# Redesigning a minibinder for 5-formyltetrahydrofolate cyclo-ligase

The target was 5-formyltetrahydrofolate cyclo-ligase from Bacteroidales, an enzyme of folate metabolism. The site combined an arginine-rich helix with neighboring loops and strands bearing nonpolar, acidic and basic side chains.

Target sequence: MLKSEIRSEIRLRKRQFTPERLRELSLRIMQRLTEHPRIAAAKTVLMYYSLPDEPDTHDTIDRLASMGKRILLPVVTGEETMILREYYGEKDLQKGSLSIMEPTGEPFTAYEEIDVAVIPGMAFDTNGNRLGRGRGYYDRFLRPLPYIYKIGVCFDFQKLSCIPTDENDVRMQEIL

Starting binder, a helical design of 68 residues: MSEEDEDLVEDLKDVLRYDPEAFEQLYRRYGGISEEAIERVYREVEADEGYSEEAKEVVERFRKAAKQ

Folding the sequences together gives this model.
């Protein structure tokens, strides 16, 4: 089964849920994430700022930051590059030239300090393989950083028994 | 359009149904898409009564900006 066919199937599954229902499903997922031993012990966490069709991280990011954790968010810088910036609160999110909300400030480059990464995807399988939205930003970013503990996060309907992979794909240590 | 652009067009259309303001965030996550792809999003959203006026306005704004 092709990667694009799997993405199409997952979109069909997502369309069966309202944004409100997806947010409700997110509550249990984010409770499990916050209670996860690797998250609880972490000082520096790579997170994502959720889209409405992803497990909702907005409150969780603020909660983890209020507990004293350093929260990093990815920023796509055009071509094939993803950088990280520290998130200090909702005021750090501002519109770019095309009204895009992203954290501002200096790039975070001390990658060795990242304890755990929380990573979204279109699908995950039982072997920890991840299928993204198709642009490869997370795979290119994470490939040189194998020591980071990687937790894939998704709704239950995004969990599959097997997905196709290639040599450039990065595996998760755990799917939540 | 490439196969990747086809996937991105569908993702963008879905996000517009959920939350038009999130369209910008997703567009950014893709690192942009081709002019052909954004034109297709624009045409399909304009033709579909299932999209809100806000959704149509967001797409038109991005379409015009992409042509500049």
């Amino acid at each position: 089964m092709l990667k694009s066919e799997i993405r199409s199937e997952i979109r069909l599954r997502k369309r069966q849920f309202t944004p409100e229902r997806l947010r409700e499903l997110s509550l249990r997922i984010m409770q499990r994430l916050t209670e996860h031993p690797r998250i609880a012990a972490a000082k520096t966490v790579l997170m994502y700022y959720s889209l409405p069709d992803e497990p909702d991280t907005h409150d969780t990011i603020d909660r983890l930051a209020s507990m004293g954790k350093r929260i990093l968010l990815p920023v796509v810088t055009g071509e094939e590059t993803m950088i990280l910036r520290e998130y200090y609160g909702e005021k750090d999110l501002q519109k770019g030239s095309l009204s895009i909300m992203e954290p501002t400030g200096e790039p975070f480059t001390a990658y060795e300090e990242i304890d755990v990464a929380v990573i979204p995807g279109m699908a995950f399988d039982t072997n920890g393989n991840r299928l993204g939205r198709g642009r490869g930003y997370y795979d290119r970013f994470l490939r040189p950083l194998p020591y980071i503990y990687k937790i894939g996060v998704c709704f239950d309907f995004q969990k599959l028994s097997c997905i196709p992979t290639d040599e450039n794909d990065v595996r998760m240590q755990e799917i939540l | 359009m490439s196969e990747e652009d086809e996937d991105l067009v569908e993702d963008l259309k879905d996000v517009l149904r959920y939350d038009p303001e999130a369209f910008e965030q997703l567009y950014r996550r893709y690192g942009g898409i081709s002019e052909e792809a954004i034109e297709r999003v624009y045409r399909e959203v304009e033709a579909d009564e299932g999209y809100s006026e806000e959704a149509k306005e967001v797409v038109e704004r991005f379409r015009k900006a992409a042509k500049q």

The binder's first helix lay against target residues R7, R11 and R15, while its second met the target's Y49 to E54 loop, I100 and R135. Each variant was made from the best design so far, called the parent sequence, and compared with it. All structures and outcomes were computed predictions, assessed at the interface rather than measured.

1. The first variant combined D19L and G31L, both in binder loops. D19 had rested on target P52, while G31 had only grazed target V76, G78 and Y137. The pair was computed to be unfavorable. L19 stayed on P52, and L31 met target V76 and T77 and made a backbone hydrogen bond to Y137. However, binder E10 lost its salt bridge to target R15, and binder Y18 lost contact with target K14 and P19, suggesting a costly shift in the first helix.

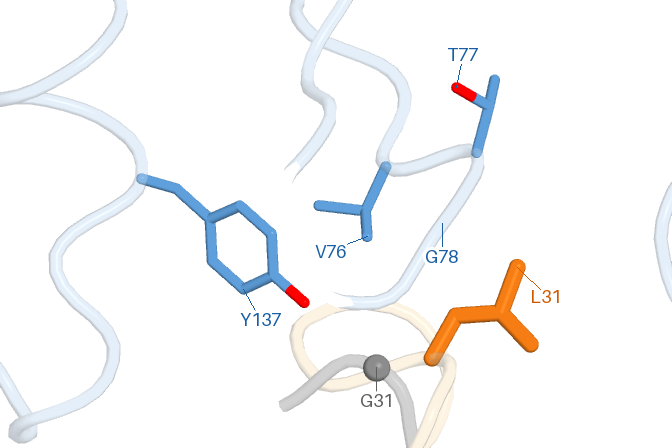
G31L near target V76, T77, G78 and Y137, with the old residue in gray, the new in orange and the target in blue. Throughout, dashed lines are the polar contacts of just the one model drawn; the text counts only contacts that most of the models share.

2. E10D, D11Q, D14Q and D19E altered the first helix and the loop after it. Binder E10 and D14 had formed salt bridges with target R15, D11 had paired with target R11 and R133, and D19 had touched target P52. The set was predicted to destabilize the complex greatly. The binder could not be placed reliably, but removing negative charge opposite so many arginines was a plausible cause.

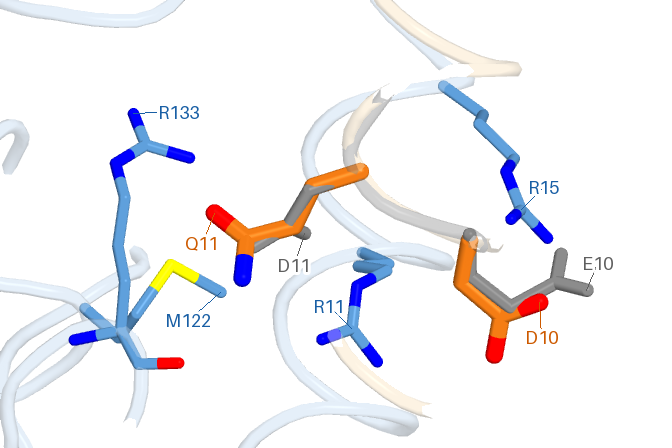
D11Q and E10D, overlaid on the parent's pose, near target R11, R15 and R133.

3. E3L in the first helix accompanied L26K, R28M and Y30S in the second. E3 had hydrogen-bonded to target S4, L26 had lain against target L51 and R133, R28 had engaged target I100 and E102, and Y30 had contacted target R133, R135 and Y137. This variant was computed to be strongly unfavorable. No trustworthy arrangement emerged. Placing lysine beside target R133 and removing the salt bridge to E102 may both have contributed.

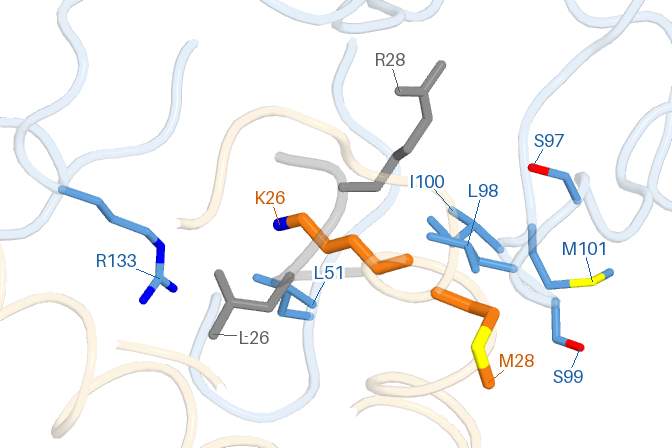
L26K and R28M, overlaid on the parent's pose, near target L51, I100 and R133.

4. Y18L and E24A shortened a side chain in each of the first two helices. Y18 had touched target P19, P52 and D53 and hydrogen-bonded to the backbone of target K14, while E24 had rested on target S99 and I100. Together they were predicted to stabilize the complex, and the variant became the parent sequence. L18 kept the packing without the hydrogen bond, and A24 retained I100. Compact nonpolar groups may have suited these proline and isoleucine surfaces, though neither replacement was tested alone.

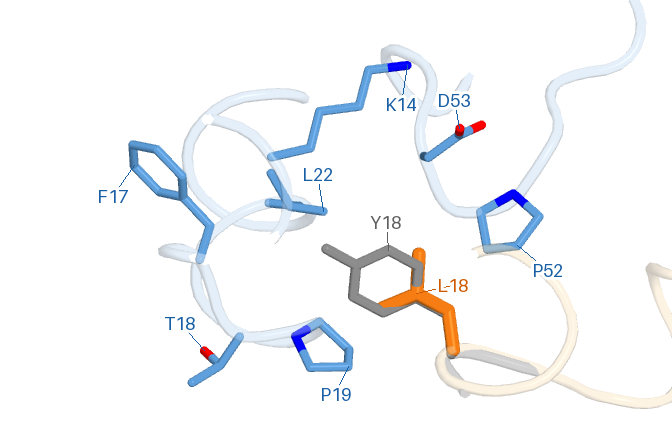
Y18L among target K14, P19, L22, P52 and D53.

5. E10A removed a first-helix carboxylate from a residue that had leaned on target R11 and paired with target R15. The replacement was computed to be roughly neutral and was not kept. Alanine still touched R11, so the salt bridge apparently added little, as is common when charges can be solvated instead.

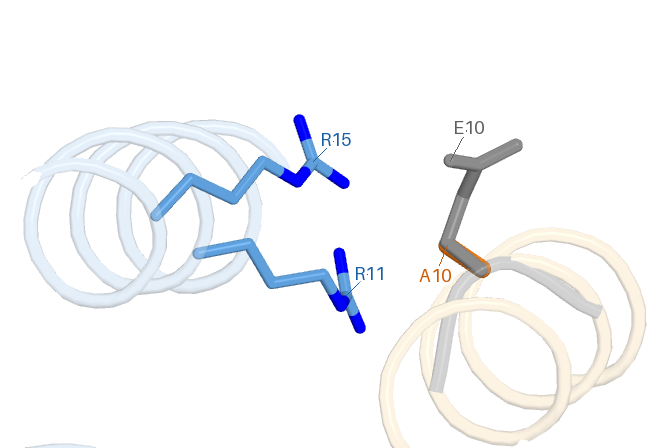
E10A beside target R11 and R15.

6. E4P, D14E, R29A and A65L spanned three helices. E4 and D14 had paired with target R135 and R15, respectively, and A65 had brushed target L98. R29 had hydrogen-bonded to the target's Y49 backbone, touched its L51 and formed a salt bridge with its E54. The combination was predicted to destabilize the complex. E14 kept its pairing and L65 remained peripheral, but P4 and A29 lost their predecessors' interactions. Either loss could have been responsible, as could proline's tendency to disturb helices.

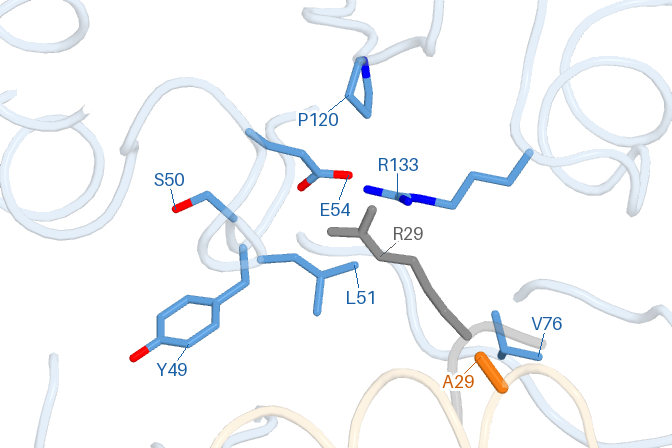
R29A with target Y49, L51, E54, V76 and R133.

7. Q25Y replaced a second-helix glutamine that had hydrogen-bonded to the backbone of target Y49 and touched target L51. It was computed to be unfavorable. Tyrosine lay against both residues but lacked the hydrogen bond, and its rigid ring may have fitted too poorly to compensate.

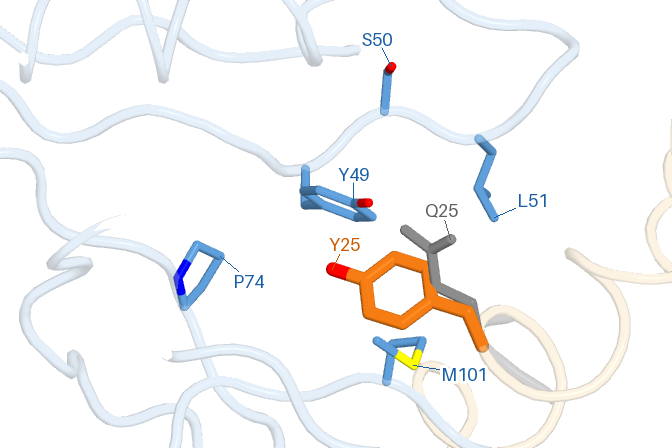
Q25Y near target Y49, S50, L51 and M101.

8. E4D, D11F and D14S in the first helix came with F62P in the fourth. Between them, the acidic residues had paired with target R135, R11, R133 and R15, while F62 had rested on target L98. The variant was predicted to destabilize the complex severely. Its contacts could not be assigned with confidence. Possible causes included exchanging the charge of binder D11 for a bulky ring and putting proline inside a helix.

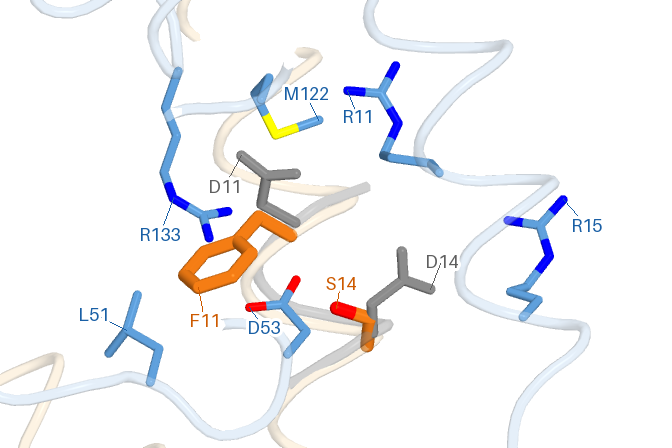
D11F and D14S with target R11, R15, D53 and R133.

9. V15F and V41I were combined with the reversions L18Y and A24E. V15, in the first helix, had skimmed target P52, and V41, in the third, had no lasting target contact. L18 had touched target P19, P52 and D53, and A24 had touched target I100. Predicted stability was essentially unchanged, so the parent sequence stayed. F15 reached target L51, P52 and D53, Y18 moved to target R15, and E24 lost steady contact. Better packing at binder position 15 may have offset the reversions.

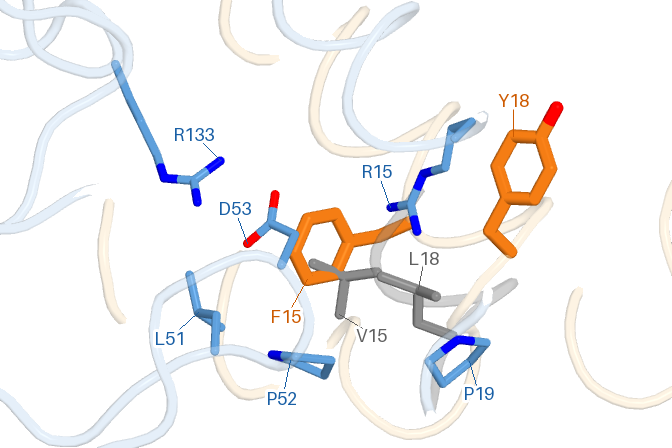
V15F and L18Y near target R15, P19, L51, P52 and D53.

10. R61A trimmed a fourth-helix arginine that had made only glancing contact with target L98 and S99. The computed effect was negligible, and the replacement was dropped. Alanine made no persistent contact, and binder Y27 came away from target L98. Neither interaction seemed to matter much.

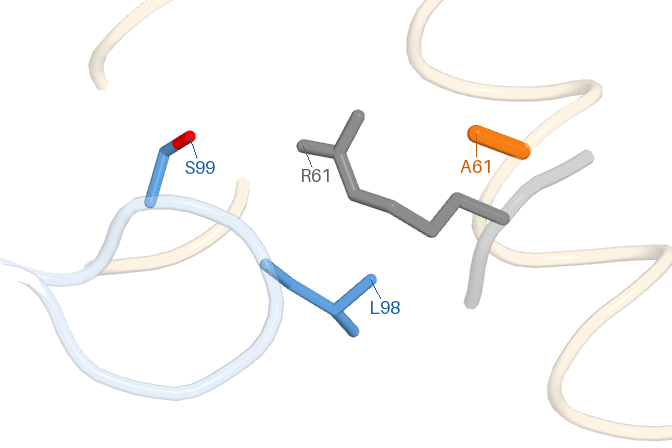
R61A beside target L98 and S99.

11. Q25F returned to the glutamine that had bonded to the target's Y49 backbone and touched its L51. This replacement was predicted to destabilize the complex. Phenylalanine met target Y49, I100 and M101 but gave up L51 and the hydrogen bond. Taken with Q25Y, this suggested that the difficulty lay with an aromatic ring here, with or without a hydroxyl.

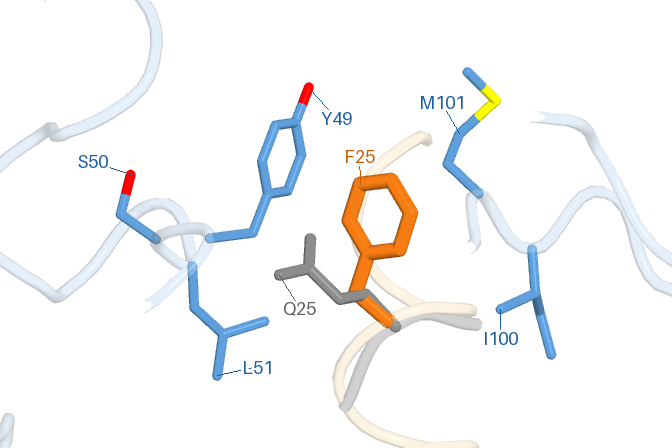
Q25F among target Y49, L51, I100 and M101.

12. E3D shortened an acidic side chain near the binder's N-terminus that had touched and hydrogen-bonded to target S4. It was computed to be about neutral and was not carried forward. Aspartate no longer held on to S4, implying that this contact at the rim contributed little.

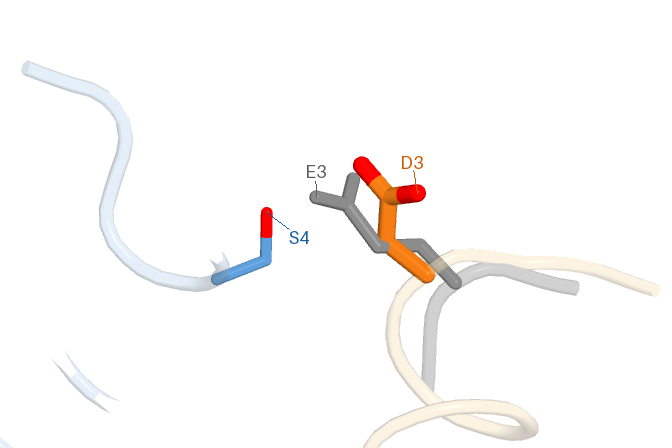
E3D next to target S4.

13. L8M changed a first-helix leucine that had only brushed target R135. The replacement was computed to be favorable and entered the parent sequence. Methionine touched R135 just as lightly, and binder Y27 lost contact with target L98, so the contacts did not explain the gain.

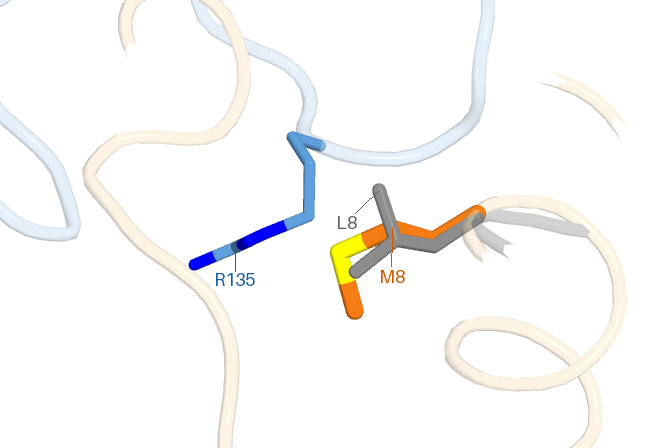
L8M next to target R135.

14. D14L, V15I, Q25L and Y30M changed both main interface helices. D14 had paired with target R15, V15 had touched target P52, and Q25 had engaged target Y49 and L51. Y30 had lain against target R133 and R135, with backbone hydrogen bonds to R135 and Y137. The set was predicted to stabilize the complex and became the parent sequence. L14 now met target K14 and D53, I15 spanned target L51, P52 and D53, and L25 rested on Y49 and L51. M30 kept only the backbone bond to R135. Broader nonpolar coverage of the target loop probably outweighed the lost salt bridges to R15, although no single replacement could be credited.

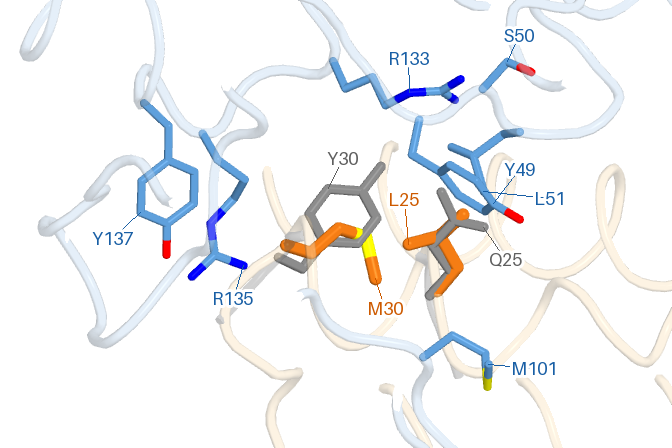
Q25L and Y30M with target Y49, L51, R133, R135 and Y137.

15. A22G and L25Q in the second helix were joined by R40E and Y51F. A22 had touched target P52 and L25 had touched target Y49 and L51, whereas binder R40 and Y51 had no steady target contacts. The result was computed to be comparable to the parent sequence, which was retained. G22 largely withdrew from P52, while Q25 hydrogen-bonded to the backbone of target Y49 and S50. Glutamine's bonding and leucine's packing may have been similarly useful, though the other replacements blurred the comparison.

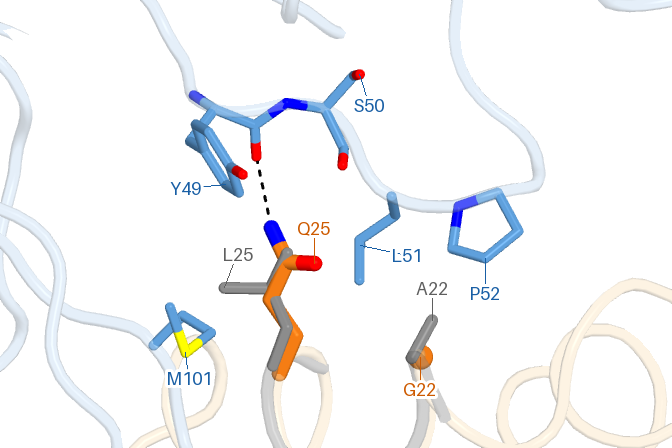
L25Q and A22G near target Y49, S50, L51 and P52.

16. I15H replaced the first-helix isoleucine that had covered target L51, P52 and D53. It was computed to be unfavorable. Histidine kept those contacts and added a hydrogen bond to D53, but binder D11 now sat close to that same negative charge. Binder M8 and L26 also lost their packing against target R135 and R133, respectively. These shifts, or the cost of partly burying a polar ring, may have outweighed the new bond.

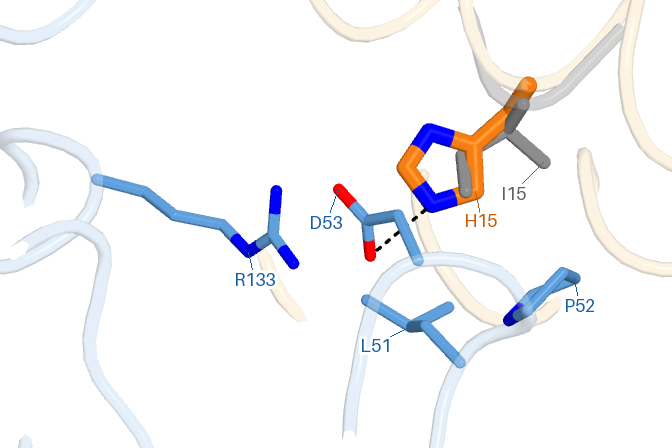
I15H with target L51, P52, D53 and R133.

The best design overall was variant 14, which carried L8M, D14L, V15I, Y18L, E24A, Q25L and Y30M. It was computed to be far more favorable than the starting binder, and its interface was predicted with confidence.

Final sequence: MSEEDEDMVEDLKLILRLDPEAFALLYRRMGGISEEAIERVYREVEADEGYSEEAKEVVERFRKAAKQ

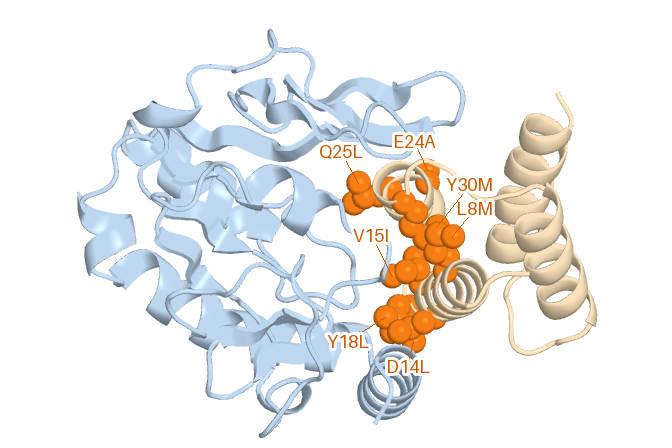
The whole final complex, with the target in pale blue, the binder in pale orange and side chains that differ from the start as orange spheres.

The predictions favored a binder that covered the target's Y49 to D53 stretch and nearby K14 and P19 with medium-sized aliphatic side chains, here L14, I15, L18 and L25. Binder A22 and L26 extended that surface, while A24 and F62 met the target's L98 and I100 patch. Most of these residues arrived in groups or were present from the start, so the pattern was better supported than any individual choice. Methionine at binder position 8 helped on its own, for unclear reasons, and glutamine appeared to be a workable alternative at position 25.

Around that center, the favored designs kept complementary charges: binder E4, D7 and D11 faced target R135, R7, R11 and R133, while binder R28 and R29 paired with target E102 and E54. Every variant that removed the charge at binder position 11, 28 or 29 fared worse, though always alongside other replacements. Binder positions 3, 10 and 61 tolerated the single replacements tried. The predictions argued against aromatic rings at position 25 and histidine at position 15 and, less directly, against prolines in the helices, lysine at position 26 and stripping several acidic groups from the helix facing the target's arginines.